# Paired mutations in a nanobody against a Gimesia DUF2262 protein

The binder covers a surface made mostly of β-strands on a DUF2262 domain-containing protein from Gimesia, with a short helical stretch and a loop also contributing. All structures and binding outcomes here come from computational prediction, with nothing measured.

Target sequence: MTRNNITSNLCGELKWYSDHECWGGFVSINQSDIPITVIPEEGDDSVAQDYVDKLLEDLLEYEYSFREYITKSLLPIYNDEWHHMVDDGPELSDSEFMSRLSLTMIQIVFGNLNSPDQKEWYGEFIYNPDDMFTEHHVSLFC

Starting nanobody: EVQLVESGGGLVQAGGSLRLSCVASGINLGGRLLAWYRQPPGNERDWVATIRPGITKSADSVKGRFTVSRDNAKNTLYLQMNSLEPEDTATYYCWDLHLDIWGQGTLVTVSS

Folding the sequences together gives this model.
């Protein structure tokens, strides 16, 4: 399906890739360019553009809180189980664990997140947890 | 420096199977949008398959025969090709959408 490129205040131009059925581009966070993919599926193009700007402005403001949530959720698991499996490394403090999380990609999707009967726009933030969980990645959905 | 390196191509009879690999260095493939393309002799590159978080897609010409997958632990993208036809003869390339980088390609020849 052919769609127009869209423009975001935070991303600039998001290019439509017909083969991949998504818009792709970058958003600048703390002087790093983070890959972003926007998947409309059956959504309206004009709604996609409006949502990208609104979601990113809100979510980027709260990005630190996402890392805090991930840390509170996963640090006990790392300290209880995984640190022995990864070079027998020491237990970590909250700040040590959180500093090793890096945001590597954002995916914005029109799909079923909270209800199987209703599609909505949502974001997925993908974090690389360094080597703390071998080569696994962590996804946060909002 | 980021590099993508394809391998696994070769000569195979129609109806056969091959698995292509694309190993990345300098970048972690997890979470990224990656694709396979192919260039038949004397023709332009054609999209084959895409993998991104939560979904895979394939071109109609290979649907049901080719499967794209990734192994994050090995930092490798795969293309499993089954029921190969002479029309599948091409150089196969892996591609990263956001970096817009290509591997050097691996040649697949399907004989009748």
């Amino acid at each position: 399906m052919t769609r127009n490129n869209i423009t975001s205040n935070l991303c600039g131009e998001l290019k439509w890739y017909s083969d991949h059925e998504c818009w792709g581009g970058f958003v600048s966070i703390n002087q790093s360019d983070i890959p972003i993919t926007v998947i409309p599926e059956e959504g309206d193009d004009s709604v996609a553009q409006d949502y990208v700007d609104k979601l990113l402005e809100d979510l980027l403001e709260y990005e630190y809180s996402f890392r805090e949530y991930i840390t509170k959720s996963l640090l006990p698991i790392y300290n209880d189980e995984w640190h022995h499996m990864v070079d027998d490394g020491p237990e970590l403090s909250d700040s040590e664990f959180m500093s090793r999380l890096s945001l590597t990609m954002i995916q914005i999707v029109f799909g079923n997140l909270n209800s199987p009967d209703q599609k909505e726009w949502y974001g997925e933030f993908i974090y690389n947890p360094d080597d703390m969980f071998t080569e696994h990645h962590v996804s946060l959905f909002c | 420096e980021v590099q993508l390196v394809e391998s696994g191509g070769g000569l195979v009879q129609a109806g056969g199977s091959l698995r292509l690999s694309c190993v990345a260095s300098g970048i972690n493939l997890g979470g990224r949008l990656l694709a396979w393309y192919r260039q038949p002799p004397g023709n332009e590159r054609d999209w084959v398959a895409t993998i991104r978080p939560g979904i895979t897609k394939s071109a109609d010409s290979v649907k049901g025969r080719f499967t794209v997958s990734r192994d994050n632990a090995k930092n490798t993208l795969y293309l499993q090709m089954n029921s190969l036809e002479p029309e599948d003869t091409a150089t196969y390339y892996c591609w990263d959408l956001h970096l817009d980088i290509w591997g050097q390609g691996t040649l697949v020849t399907v004989s009748s």

Residues are numbered sequentially along each chain, not by an antibody scheme. Every mutation is in the binder, and each trial is compared with the running best, initially the starting design.

At the start, the binder's Leu33, Tyr37, Thr50 and Trp95 surround target His20. Its CDR2 reaches target Glu21, Ile39 and Gln107, while CDR3 lies against target Tyr17 and the strands bearing Gly25 and Ile36.

## Trial 1: Leu33→His and His98→Tyr

Leu33→His with His98→Tyr is predicted to be strongly deleterious. Originally, Leu33 in CDR1 rests against target His20, and His98 in CDR3 hydrogen-bonds to the backbone of target Gly25 and Ile36. The variant has no reliable placement on the target. The larger tyrosine may be unable to reproduce those bonds, although either mutation could be responsible.

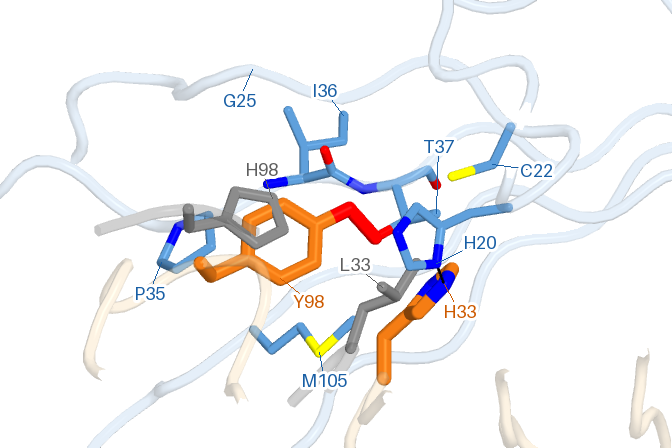
His98→Tyr and Leu33→His with target His20, Gly25 and Ile36; old side chains are gray, new ones orange and target residues blue. Dashes in these pictures mark polar contacts in a single prediction; the discussion ignores those that don't recur across predictions.

## Trial 2: Gly31→Ala and Pro53→Tyr

Combining Gly31→Ala and Pro53→Tyr underperforms badly in silico. Gly31 in CDR1 only grazes target Met105 and Ile126, whereas Pro53 in CDR2 sits against target Gln107 and forms a backbone hydrogen bond with it. No dependable complex emerges. Replacing proline may loosen the loop shape that supports this bond.

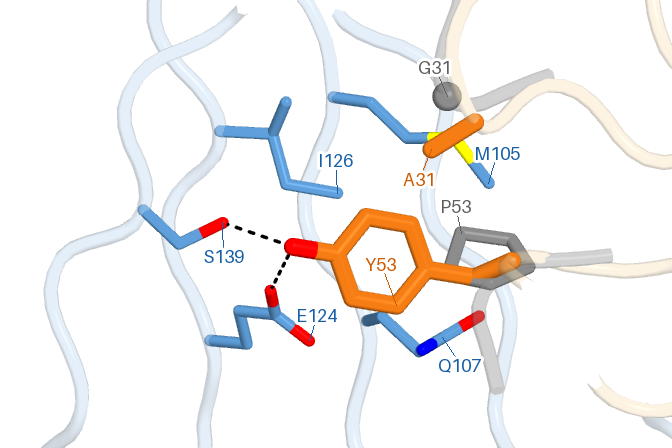
Pro53→Tyr and Gly31→Ala with target Met105, Gln107 and Ile126.

## Trial 3: Leu33→Tyr and Pro53→His

Leu33→Tyr plus Pro53→His is predicted to be highly deleterious. Tyr33 hydrogen-bonds to the backbone of target His20 and extends to Cys22 and Thr37. His53 trades target Gln107 for contact with Ile126 and a hydrogen bond to Ser139. Binder His98 gains a bond to target Thr37 but loses the one to Gly25. The new contacts apparently do not compensate for those displaced.

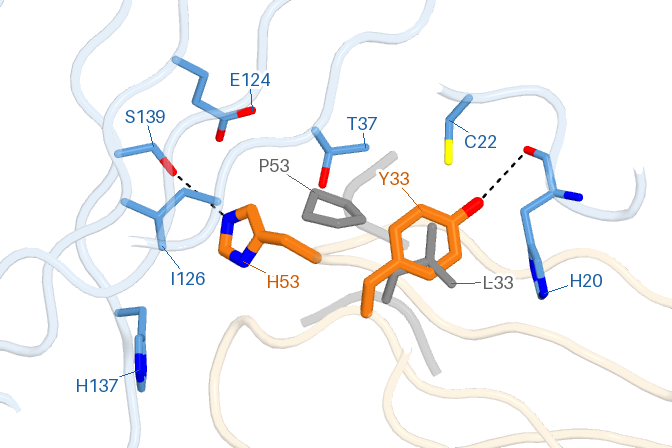
Leu33→Tyr and Pro53→His with target His20, Cys22, Thr37, Ile126 and Ser139.

## Trial 4: Leu33→Trp and Leu97→Asp

With Leu33→Trp and Leu97→Asp, the design greatly underperforms in silico. The original leucines meet target His20 and Tyr17, respectively, and the variant's position is uncertain. Tryptophan may crowd the interface, while aspartate in CDR3 would put a charge where a nonpolar side chain meets an aromatic ring.

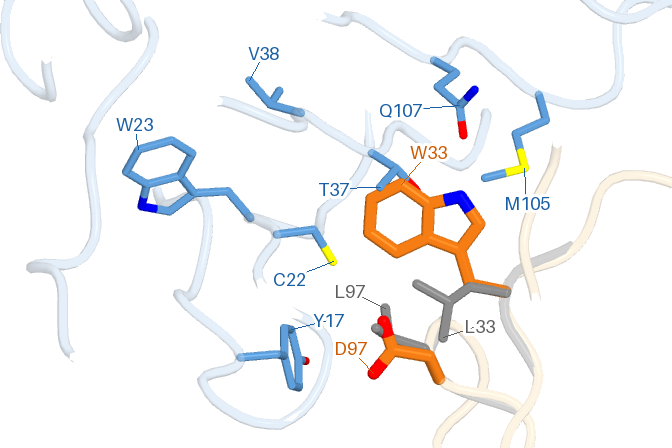
Leu33→Trp and Leu97→Asp, overlaid on the earlier design's pose, with target Tyr17, Cys22 and Thr37.

## Trial 5: Gly31→Gln and Thr50→Ser

The pair Gly31→Gln and Thr50→Ser is predicted to be very deleterious. Gln31 gains contact with target Ile126 and hydrogen-bonds to His137. Ser50 in CDR2 keeps threonine's bond to target His20 but, lacking the methyl group, loses its close fit there. Binder Tyr37 also loses packing with His20, and His98 its bond to target Ile36. Binder Asp71 approaches the like-charged target Glu135. Together these changes suggest a less favorable seating.

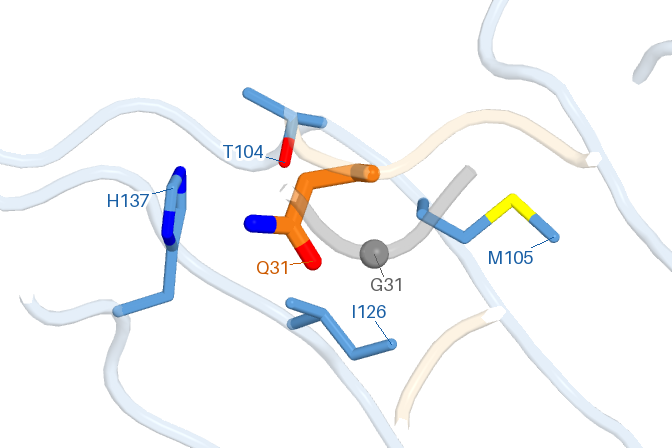
Gly31→Gln with target Met105, Ile126 and His137.

## Trial 6: Arg52→Ser and Leu97→Phe

Arg52→Ser together with Leu97→Phe underperforms by a wide margin in silico. In CDR2, serine largely gives up arginine's contact with target Ile39. Phe97 keeps target Tyr17 and adds Cys22 and Gly24, and binder Lys57 gains a salt bridge to target Glu41. However, the binder's Trp95 leaves Tyr17, Leu33 leaves His20 and His98 loses its bond to Gly25. The larger ring may displace its neighbors.

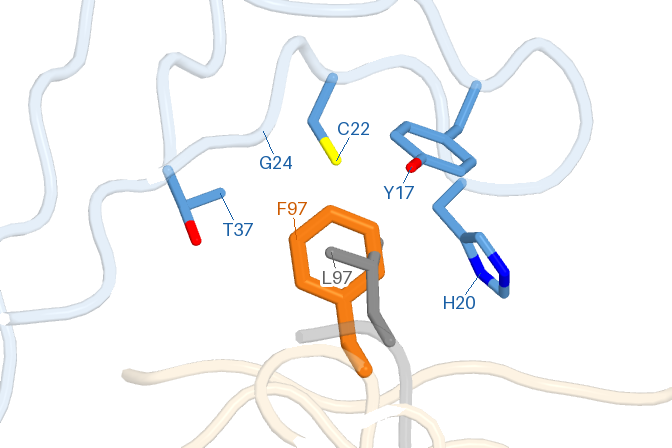
Leu97→Phe with target Tyr17, Cys22 and Gly24.

## Trial 7: Arg32→Leu and Leu97→Ile

A large deleterious effect is predicted for Arg32→Leu with Leu97→Ile. Beforehand, Arg32 in CDR1 merely brushes target Pro35 and Met105, and Leu97 lies against target Tyr17. The variant cannot be placed reliably, and these modest contacts do not explain why.

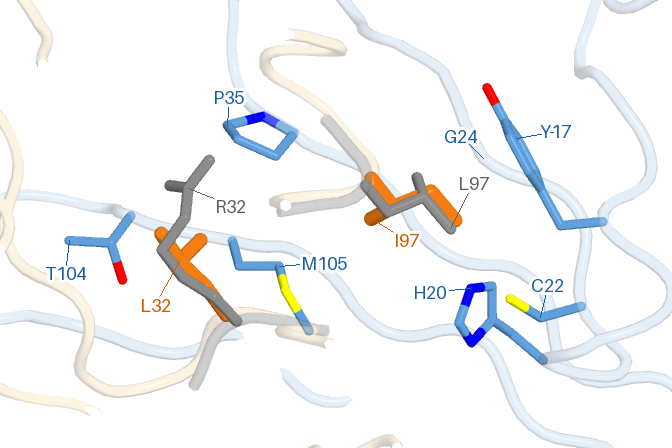
Leu97→Ile and Arg32→Leu with target Tyr17, Pro35 and Met105.

## Trial 8: Ala35→Tyr and Pro53→Thr

Ala35→Tyr and Pro53→Thr together underperform severely in silico. Ala35 in CDR1 sits at the edge of contact with target His20, so an aromatic ring may not fit there. Threonine also removes the proline that meets target Gln107. The predicted complex is too uncertain to reveal new contacts.

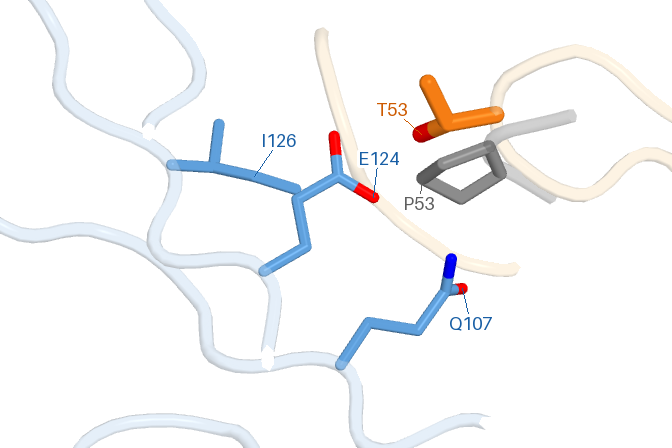
Pro53→Thr, overlaid on the earlier design's pose, with target Gln107, Glu124 and Ile126.

## Trial 9: Arg52→Ser and Lys57→Glu

Pairing Arg52→Ser with Lys57→Glu is predicted to be strongly deleterious. Arg52 normally covers target Ile39, and Lys57 in CDR2 forms a salt bridge with target Glu21. No consistent binding mode is found. The charge reversal plausibly turns attraction into repulsion, while serine offers little surface to Ile39.

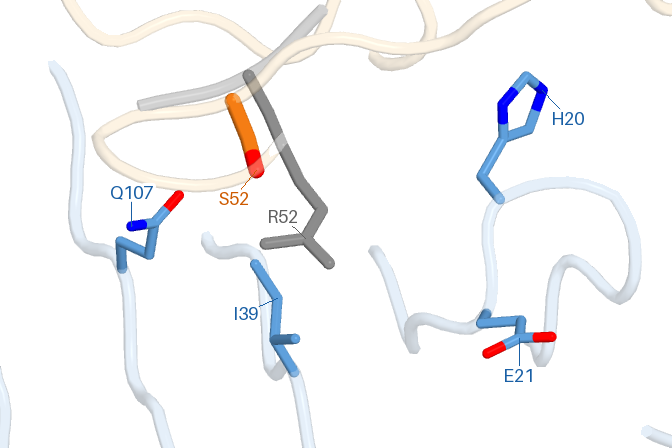
Arg52→Ser with target Glu21, Ile39 and Gln107.

## Trial 10: Asn28→Tyr and Arg32→Met

The design carrying Asn28→Tyr and Arg32→Met markedly underperforms in silico. In CDR1, Tyr28 exchanges asparagine's hydrogen bond to target His137 for contact with Thr104 and Asn128. Met32 remains as peripheral as arginine. Binder His98 loses packing with target Gly25, and binder Asp71 nears target Glu135. The lost contacts and charge repulsion may outweigh the added surface.

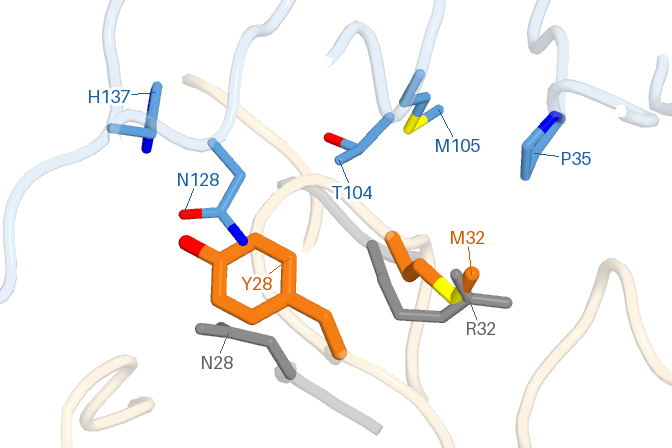
Asn28→Tyr and Arg32→Met with target Thr104, Met105, Asn128 and His137.

## Trial 11: Gly31→Ala and Ser58→Tyr

Gly31→Ala with Ser58→Tyr is predicted to be beneficial. Alanine's methyl group turns a glancing approach into nonpolar contact with target Ile126. Position 58 in CDR2 has no persistent target contact before or after. The binder's Ala73, Leu97 and His98 gain contacts with target Glu135, His20 and Met105, respectively. Alanine may fill a small gap, though its contribution is not isolated. Its presence here also points to Pro53→Tyr as the likelier liability in trial 2. Both mutations enter the running best.

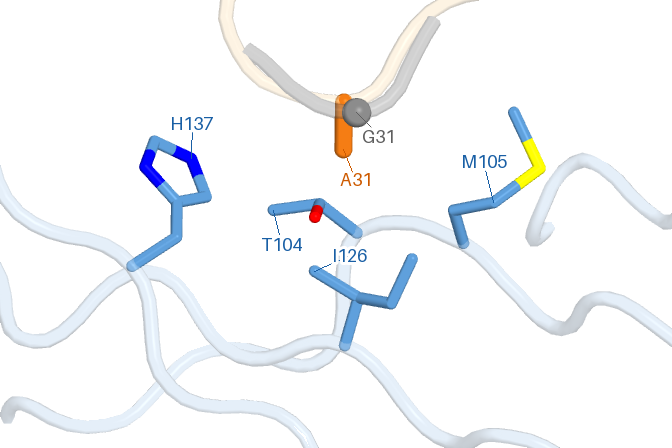
Gly31→Ala with target Met105, Ile126 and His137.

## Trial 12: Asn28→Tyr and Leu33→Ser

Against the updated running best, Asn28→Tyr plus Leu33→Ser underperforms heavily in silico. Asn28 now only skims target Asn128 and His137, while Leu33 still meets target His20. The variant finds no well-defined position. Serine may remove useful nonpolar surface, but Tyr28 is also shared with the deleterious pair in trial 10.

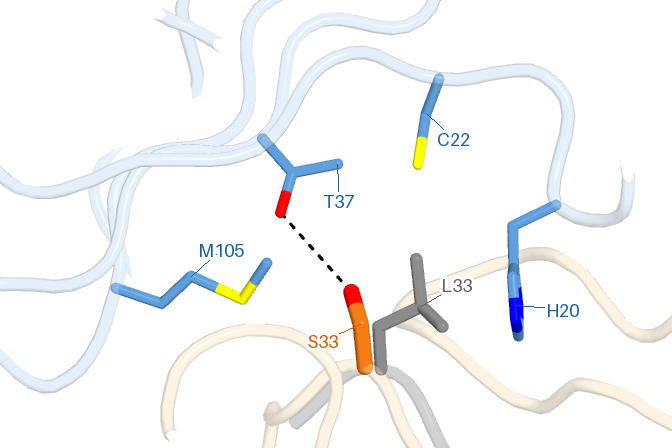
Leu33→Ser with target His20, Cys22, Thr37 and Met105.

## Trial 13: Leu29→Ile and Arg52→Leu

Leu29→Ile combined with Arg52→Leu outperforms the running best in silico. Position 29 in CDR1 stays out of regular contact. Leu52 surrenders the salt bridge that arginine makes to target Glu41 in this background, but covers target Thr37 as well as Ile39. Binder Lys57 gains contact with target His20 as Leu33 and Leu97 lose theirs. Leucine plausibly suits the nonpolar patch, which serine is too short to cover, although Ile29 may contribute indirectly. Both mutations are carried forward.

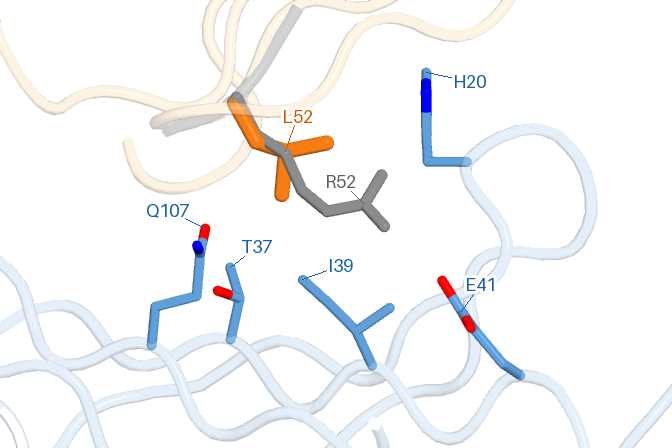
Arg52→Leu with target Thr37, Ile39 and Glu41.

## Trial 14: Asn28→Thr and His98→Asn

Asn28→Thr with His98→Asn is predicted to be sharply deleterious. Thr28 loses an already faint contact. Asn98 still meets target Phe26 and Pro35, but loses both backbone hydrogen bonds and the packing with target Gly25 and Met105. This probably dominates the result, despite binder Leu33 regaining target His20.

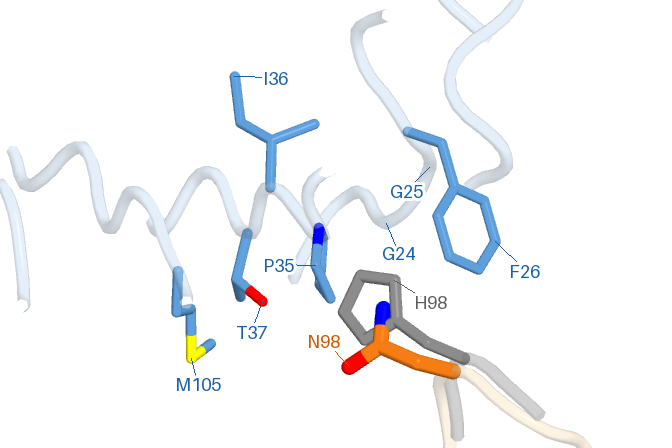
His98→Asn with target Gly25, Phe26, Pro35, Ile36 and Met105.

## Trial 15: Leu33→Val and Leu97→Ile

The combination of Leu33→Val and Leu97→Ile is predicted to be neutral. Val33 replaces several marginal contacts with a closer one to target Thr37, and Ile97 keeps target Tyr17 while adding His20. Both sites seem to tolerate these similar aliphatic residues. That makes Arg32→Leu the likelier problem in trial 7, though the backgrounds differ. The running best is unchanged.

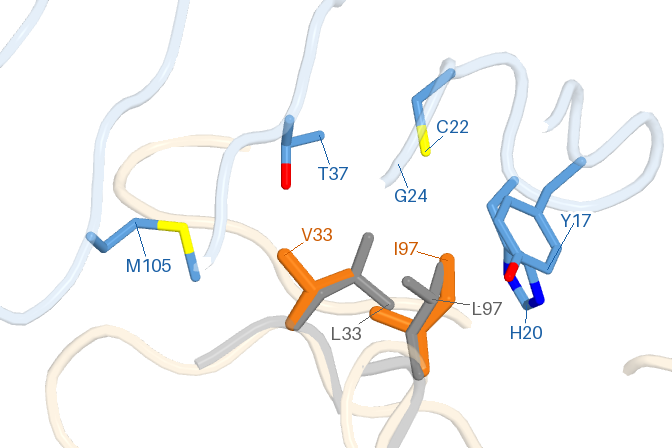
Leu97→Ile and Leu33→Val with target Tyr17, His20 and Thr37.

## Trial 16: Ala35→Arg and Leu97→Tyr

In silico, Ala35→Arg with Leu97→Tyr underperforms substantially. Both enlarge side chains, one near target His20 and the other against target Tyr17, and no trustworthy complex results. Crowding would fit the earlier outcomes with Tyr35 and Phe97, but neither site is tested alone.

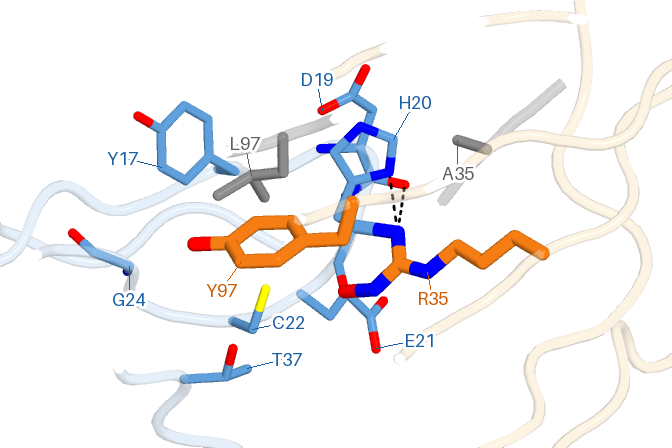
Leu97→Tyr and Ala35→Arg with target Tyr17, Asp19, His20 and Glu21.

## The resulting design

The overall best comes from trial 13 and carries Leu29→Ile, Gly31→Ala, Arg52→Leu and Ser58→Tyr. It far outperforms the starting design in silico, with a confidently predicted interface.

Final nanobody: EVQLVESGGGLVQAGGSLRLSCVASGINIGARLLAWYRQPPGNERDWVATILPGITKYADSVKGRFTVSRDNAKNTLYLQMNSLEPEDTATYYCWDLHLDIWGQGTLVTVSS

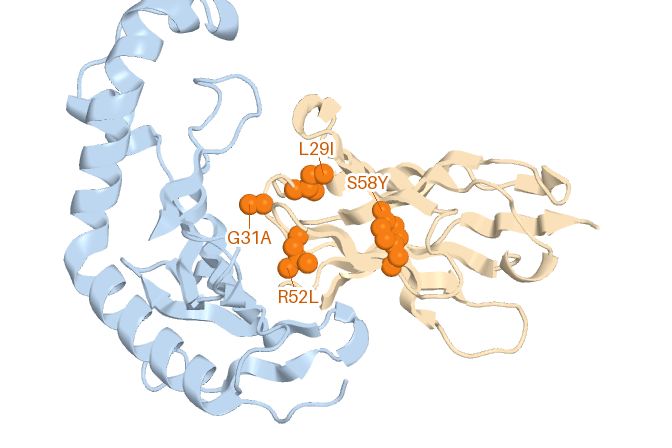
The whole final complex, with the target pale blue, the binder pale orange and side chains that differ from the start as orange spheres.

## What the target wants from a binder

The predictions favor enclosing target His20 with hydrogen bonds from binder Tyr37 and Thr50 and nonpolar surface from Trp95, with Trp47 against neighboring target Asp19. They also favor histidine at binder position 98 for the backbone of target Gly25 and Ile36, proline at 53 for target Gln107, and a positive charge at 57 for target Glu21.

Elsewhere, modest aliphatic side chains fare best: alanine at 31 against target Ile126, leucine at 52 over Thr37 and Ile39, leucine or isoleucine at 97 against Tyr17, and leucine or valine at 33.

The predictions disfavor designs with aromatic or polar residues at 33, bulk at 35, aromatic or acidic residues at 97, serine at 50 or 52, glutamate at 57, or replacements of Asn28, Arg32, Pro53 or His98. Because all mutations come in pairs, these single-position preferences remain inferences. Across the trials, added contacts do not rescue a design that loses a backbone hydrogen bond from His98.